The target is a protein from Pseudomonadaceae annotated as a metal ABC transporter ATPase, possibly a single domain of it.

Target sequence: MTLGELVRLAEAGQVRALEVVSLPGSHYLVRAQLAERCLTLHDARGSSAHLRSTGEVRELLGNWPVLQKLPCTLVQHVAQDEACAVRSGPIEPLRMPFRLGAA

The binder is a 121-residue nanobody, numbered sequentially rather than by an antibody scheme.

Starting sequence: EVQLVESGGGLVQAGGSLRLSCAASGRTSSINDVGWFRQAPGKERTFVARIFLRDGDTYYADSVKGRFTISRDNAKNTVYLQMNSLKPEDTAIYYCAALTYDRYGVVNYYWGQGTQVTVSS

Folding the sequences together gives this model.
Amino acid sequence: MTLGELVRLAEAGQVRALEVVSLPGSHYLVRAQLAERCLTLHDARGSSAHLRSTGEVRELLGNWPVLQKLPCTLVQHVAQDEACAVRSGPIEPLRMPFRLGAA
Amino acid sequence: EVQLVESGGGLVQAGGSLRLSCAASGRTSSINDVGWFRQAPGKERTFVARIFLRDGDTYYADSVKGRFTISRDNAKNTVYLQMNSLKPEDTAIYYCAALTYDRYGVVNYYWGQGTQVTVSS
């Protein structure tokens, strides 16, 4: 889903909440939670939009009032040193509130 | 732990009006927004209207814009859906839902039991 589609879905009341998902290597994805599905934000090329910081997420999304009103949760995987990638089995991510607009 | 109780449903003639109420109790301070949804027999539950409690902004499905109005009474923890110019296709069970968002970033979604609205032609 593109940013324009996300905004339109949110304005149509179909987006319940947003997730900002922290990935290994200082990458972030944006997911939208709908009633029965979860959609990932894609760039103009149709690939998942990989953002390099939470500040970049705020710059991308924070100018849309409807998105600022939605619950937004930062989902962080427990950090592991990629050089020591010994973690096996599921790791429950940390969840915390995330504000899209300036405090 | 939010509980929602809908009321105000019933039988009404096409072109008529009805006002639904959604009373919230429990941990109501964590409610981010309240919405109305409806489900016709054999169909999926669909969005009708949503109100954000912090600023009072409202959003509507295209099928009800101009006919339905969602509003709130801050003092009573109650959200209303004023339904005007009702059509037979508005016939459904109407549910209110509350989306909660706490200081820990936890999101939960709570449903009422529903109230039947029937619009006769």

The target's site spans Ala10 to Ala17, the Ala35 to Arg37 loop, Val66, Lys69 to Thr73, and Arg95 to Phe98. All structures and binding effects here are computed and would need experimental confirmation. Each round makes substitutions in the parent, the best binder so far.

## Round 1

Do Tyr101Asn and Arg103Ala, both in CDR3, hurt binding?

Prediction: Yes, binding is expected to suffer badly.

The parent's Tyr101 rests against target Pro71, Cys72 and Pro97 and hydrogen-bonds to the Cys72 and Phe98 backbone, while binder Arg103 only grazes Pro97. The variant has no reliable placement. Losing the ring is the likelier cause, though the substitutions are not separated.

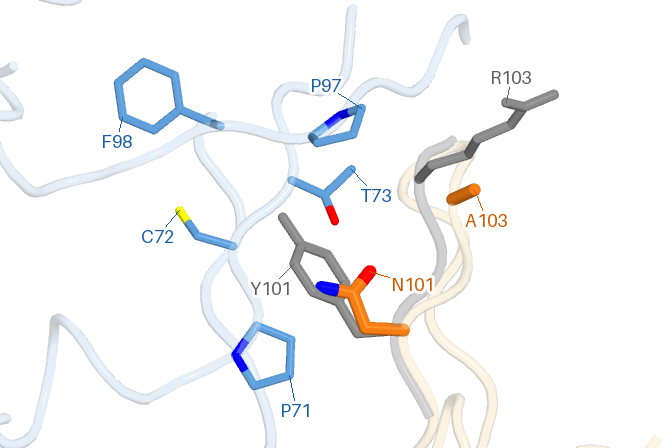
Tyr101Asn and Arg103Ala near target Pro71, Cys72 and Pro97, with old side chains gray, new ones orange and target residues blue. Each close-up shows one of several predicted models, with close polar atoms joined by dashes; the discussion ignores those that don't recur across predictions.

## Round 2

Suppose we introduce Arg50Tyr and Phe52Ile in CDR2. What happens to binding?

Prediction: Modelled binding decreases sharply.

Binder Arg50 hydrogen-bonds to the backbone of target Val15 and Arg16, and binder Phe52 lies against target Lys69 and Leu70. No dependable complex emerges once both change, and either loss could be responsible.

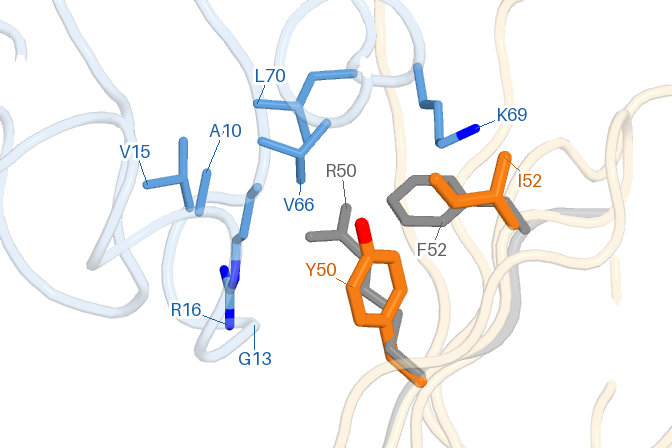
Arg50Tyr and Phe52Ile overlaid on the parent's pose, near target Val15, Arg16, Lys69 and Leu70.

## Round 3

Which way do Arg50Met and Tyr104Phe shift affinity?

Prediction: Downward; computed affinity drops steeply.

The binding mode becomes uncertain. Binder Tyr104, in CDR3, only brushes target Arg95, Met96 and Pro97, so suspicion falls on position 50: methionine is long and flexible but cannot donate arginine's hydrogen bonds.

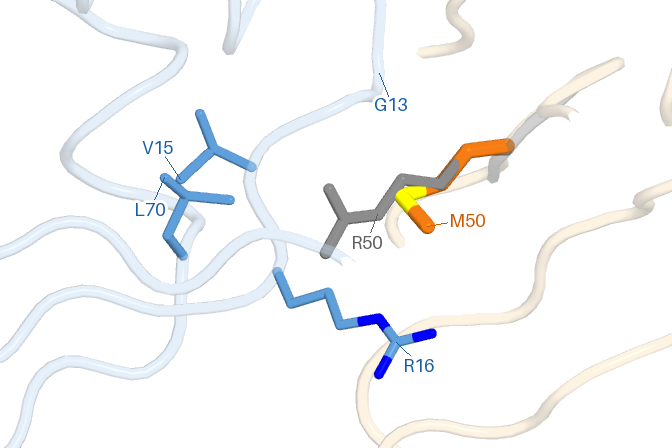
Arg50Met overlaid on the parent's pose, near target Gly13, Val15 and Arg16.

## Round 4

Does a variant with Arg50Leu and Tyr109Phe bind better or worse than the parent?

Prediction: Much worse; expected binding drops.

In CDR3, Phe109 preserves the ring that Tyr109 lays against target Arg16, whereas leucine removes the polar tip of binder Arg50. With no trustworthy pose, we can only infer that those backbone hydrogen bonds are missed again.

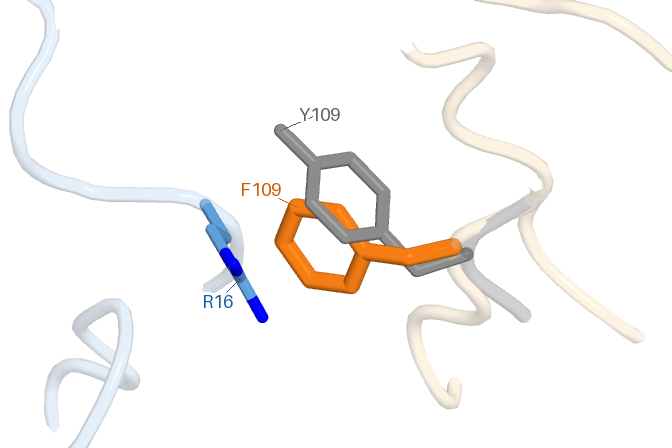
Tyr109Phe overlaid on the parent's pose, beside target Arg16.

## Round 5

Can you tell whether Arg54Trp and Tyr101Val damage the interface?

Prediction: Yes, modelled binding suffers severely.

Binder Arg54, in CDR2, has no consistent partner on the target. Valine at 101 is hydrophobic but probably too short to replace a ring touching target Pro71 and Pro97. The variant finds no convincing fit.

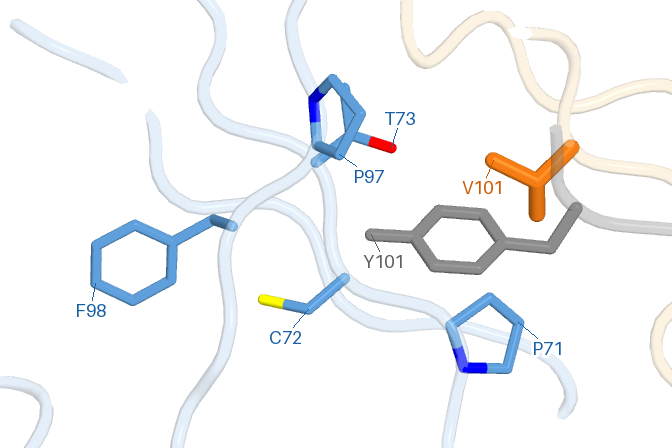
Tyr101Val near target Pro71, Cys72 and Pro97.

## Round 6

What verdict would you give Tyr101Val with Asn108Thr?

Prediction: Strongly unfavourable; computed binding goes down.

Binder Asn108, in CDR3, also lacks a stable target contact, and again the complex is unresolved. The same result with a different companion strengthens the case against valine at 101.

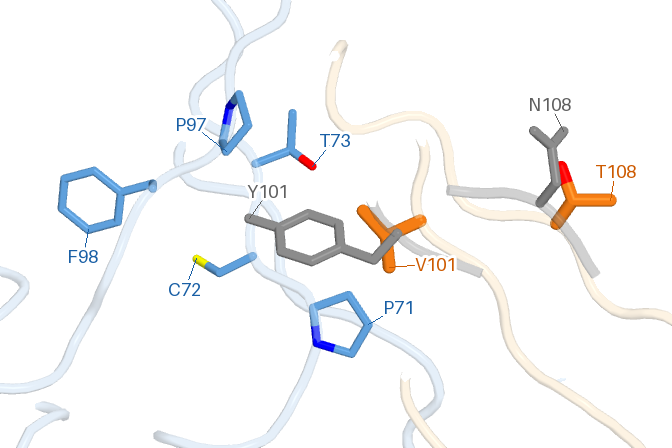
Tyr101Val and Asn108Thr, with target Pro71, Cys72 and Pro97.

## Round 7

Do Asn32Glu in CDR1 and Val107Tyr in CDR3 hurt binding?

Prediction: Yes, a large loss is expected.

Binder Asn32 hydrogen-bonds to the target's Lys69 backbone and touches Pro71, while binder Val107 sits against target Ala17. The variant cannot be placed reliably. Glutamate may suit that backbone poorly, or tyrosine may crowd Ala17. The starting design remains the parent.

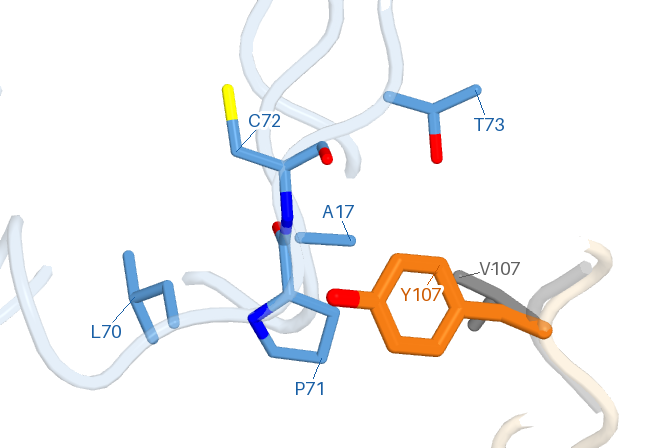
Val107Tyr overlaid on the parent's pose, near target Ala17 and Pro71.

## Round 8

Suppose we introduce Tyr109Ser alone. What happens to binding?

Prediction: Modelled binding increases.

Ring packing against target Arg16 gives way to a hydrogen bond, and the smaller side chain may let the nanobody settle differently. Framework Phe37 and Phe47 gain contacts with target Ala35 and Gln14, respectively, and framework Arg45 forms a salt bridge with target Glu36. Some contacts go, including the bonds from binder Asn32 and Tyr101 to the target backbone at Lys69 and Phe98. Ser109 is carried forward.

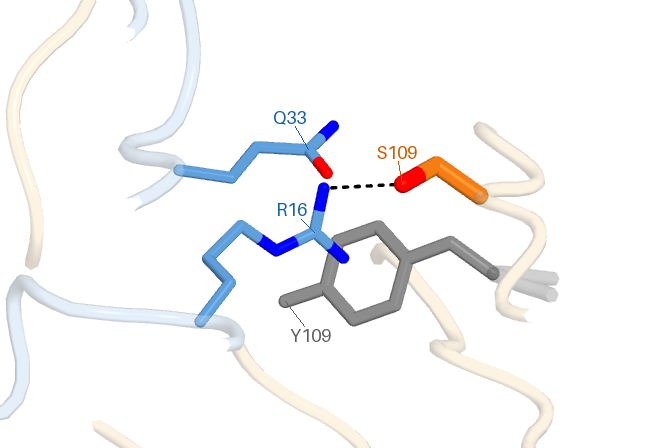
Tyr109Ser near target Arg16 and Gln33.

## Round 9

In which direction does Asp57Tyr, in CDR2, shift affinity?

Prediction: Downward; expected affinity falls a long way.

Aspartate forms a salt bridge with target Lys69. Tyrosine still touches that lysine but cannot complement its charge, which plausibly explains the loss. The newly gained framework contacts also disappear.

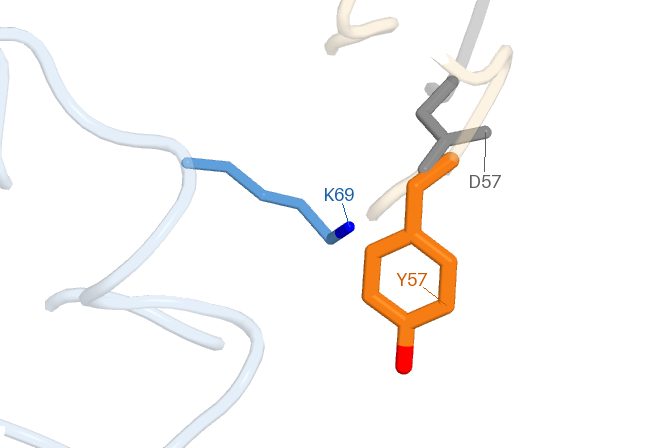
Asp57Tyr beside target Lys69.

## Round 10

Is binding better or worse with Phe52Trp and Tyr101Ile?

Prediction: Far worse; computed binding drops.

The parent's Phe52 contacts target Lys69, and its Tyr101 holds target Pro71 and Cys72. No credible pose survives. Tryptophan may be too bulky, and isoleucine, like asparagine and valine, offers no flat ring at 101.

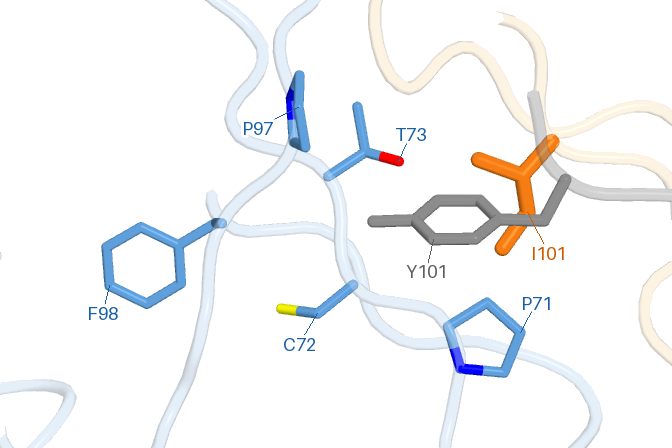
Tyr101Ile near target Pro71, Cys72 and Pro97.

## Round 11

Does Leu99Phe, in CDR3, damage the interface?

Prediction: Yes, binding is expected to suffer greatly.

Leucine nestles against target Arg16 and Pro71, and this substitution alone leaves the binder without a clear placement. The space probably cannot accommodate a larger, rigid ring.

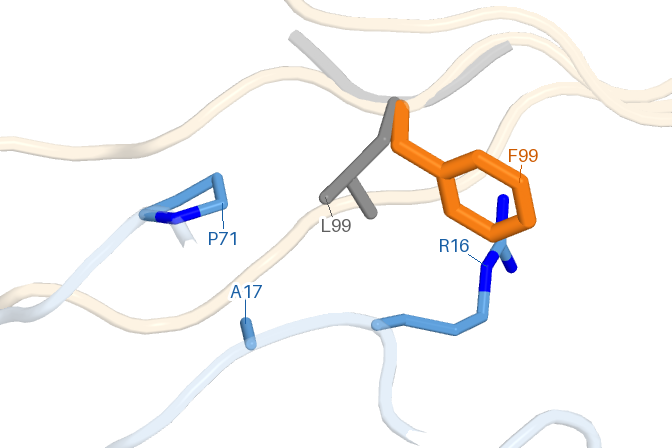
Leu99Phe overlaid on the parent's pose, near target Arg16, Ala17 and Pro71.

## Round 12

What is your verdict on Asn32Tyr with Arg50Lys?

Prediction: Favourable; modelled binding goes up.

Where Asn32 touches only target Pro71, tyrosine covers Lys69, Leu70 and Pro71 and hydrogen-bonds to the Lys69 backbone. Binder Lys50 keeps the backbone bond to target Val15 but loses that to Arg16. Unlike earlier replacements, lysine remains a positively charged donor, perhaps explaining why it is tolerated. Neither substitution earns sole credit, and both join the parent.

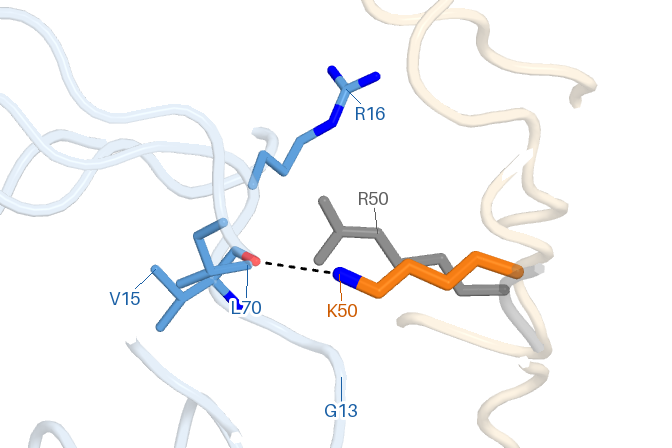
Arg50Lys near target Gly13, Val15 and Arg16.

## Round 13

Do Tyr32Phe and Gly105Ala hurt binding?

Prediction: Yes, computed binding suffers heavily.

Binder Phe32 keeps the packing but, lacking a hydroxyl, loses the bond to target Lys69. In CDR3, Ala105 retains glycine's backbone bond to target Thr73 and adds contacts with Thr73, Met96 and Pro97, while binder Tyr101 loses touch with Pro97. The missing hydroxyl, the intruding methyl or both may be to blame.

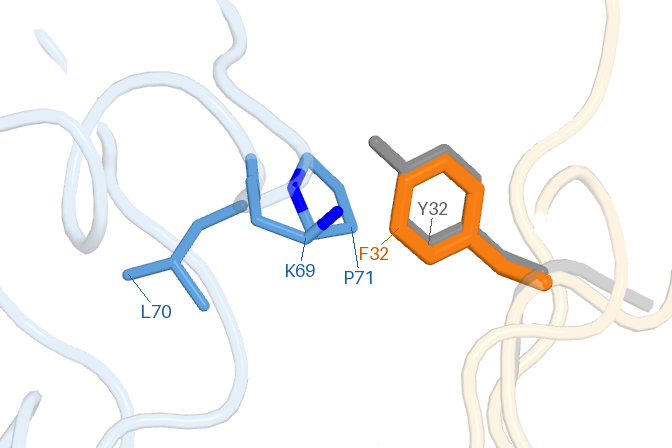
Tyr32Phe near target Lys69, Leu70 and Pro71.

## Round 14

Suppose we introduce Lys50Arg and Tyr59Gln in CDR2. What happens?

Prediction: Expected binding increases.

The restored arginine hydrogen-bonds to the target backbone at Gly13 as well as Val15. Glutamine trades tyrosine's packing against target Val66 and Lys69 for a bond to the Ala10 backbone. Together these apparently outweigh the lost salt bridge between binder Asp55 and target Lys69. Both substitutions are kept.

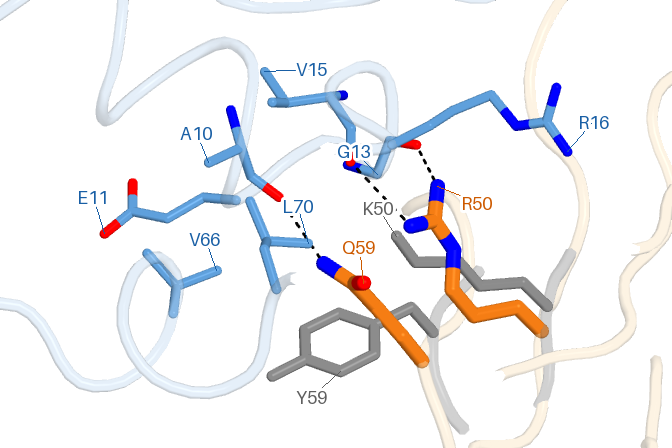
Lys50Arg and Tyr59Gln near target Ala10, Gly13, Val15 and Val66.

## Round 15

Which way does Phe52Ser move affinity?

Prediction: Downward; modelled affinity plunges.

Phenylalanine leans on target Lys69, whose long side chain offers hydrocarbon surface as well as charge. Small, polar serine presumably cannot cover it, and no well-defined complex results.

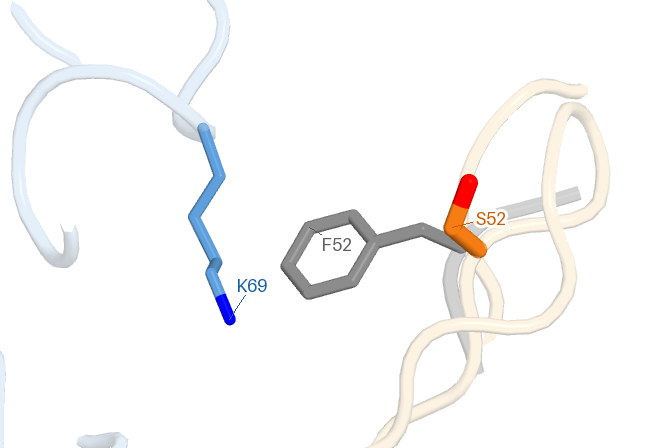
Phe52Ser overlaid on the parent's pose, beside target Lys69.

## Round 16

Does the Tyr32Gly variant bind better or worse than the parent?

Prediction: Much worse; computed binding drops.

Glycine removes the side chain that spans target Lys69 to Pro71 and bonds to the backbone there, and it may also loosen CDR1. The binder's position becomes uncertain.

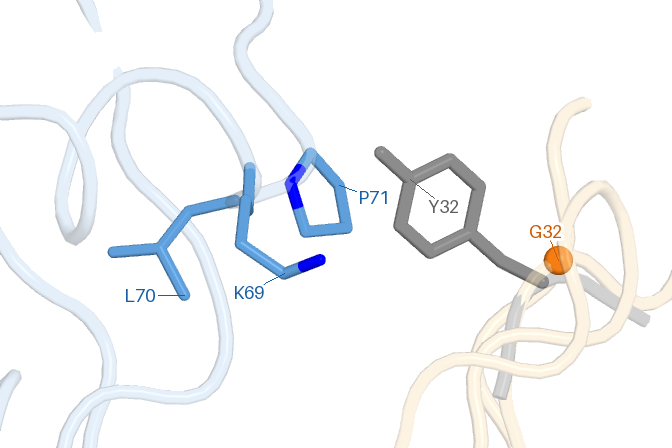
Tyr32Gly near target Lys69, Leu70 and Pro71.

## Round 17

Can you tell whether Gln59Leu damages the interface?

Prediction: Yes, binding is expected to suffer, though less drastically.

Leucine cannot make glutamine's hydrogen bond and merely skims target Ala10, Gly13 and Lys69. Binder Arg50 also loses its bond to Gly13. A like-charge encounter between binder Glu44 and target Glu36 disappears, evidently without compensating. The parent stands.

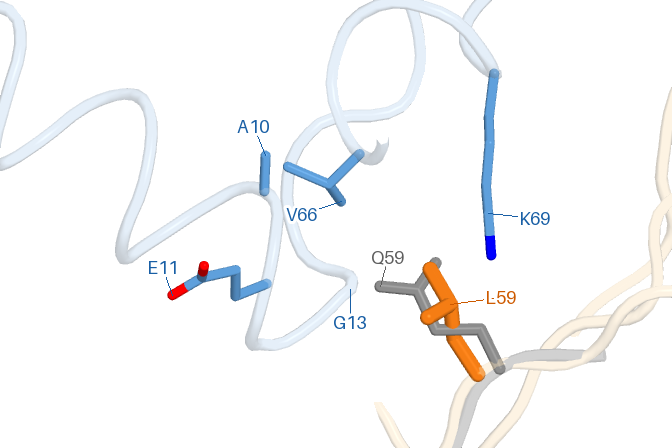
Gln59Leu near target Ala10, Gly13 and Lys69.

## What this target wants

The best design carries Asn32Tyr, Tyr59Gln and Tyr109Ser, with Arg50 restored, and is predicted to bind far better than the start.

Final sequence: EVQLVESGGGLVQAGGSLRLSCAASGRTSSIYDVGWFRQAPGKERTFVARIFLRDGDTQYADSVKGRFTISRDNAKNTVYLQMNSLKPEDTAIYYCAALTYDRYGVVNSYWGQGTQVTVSS

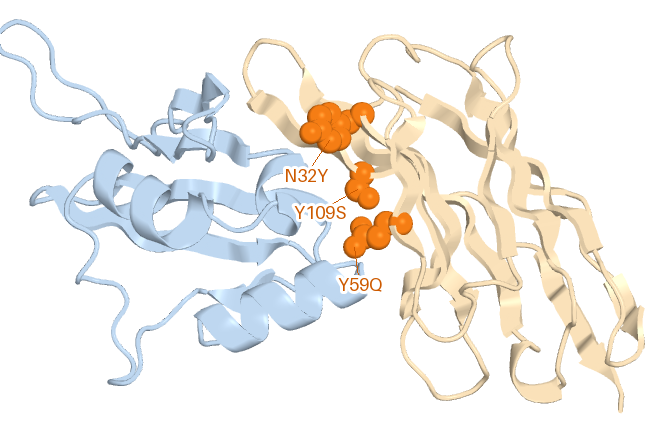
The final complex, with the target pale blue, the binder pale orange and side chains that differ from the start as orange spheres.

The predictions favour hydrogen bonds to the target's exposed backbone: binder Arg50 to Gly13 and Val15, binder Gln59 to Ala10, and binder Tyr32 and Tyr101 to Lys69 and Cys72. Tyrosine seems suited to both 32 and 101 because its ring also lies against target Pro71. Around target Lys69, they favour a ring at binder position 52 and a negative charge at 57. Beside target Arg16, they favour leucine at 99 and a small, polar serine at 109.

Single substitutions argue against stripping the rings from binder positions 32 or 52, placing aromatics at 57 or 99, and making 59 hydrophobic. Paired substitutions suggest, less firmly, avoiding uncharged residues at 50 and nonaromatic ones at 101, and leaving Gly105 alone. Throughout, predicted binding seems to depend more on matching each patch's shape and chemistry than on adding contacts.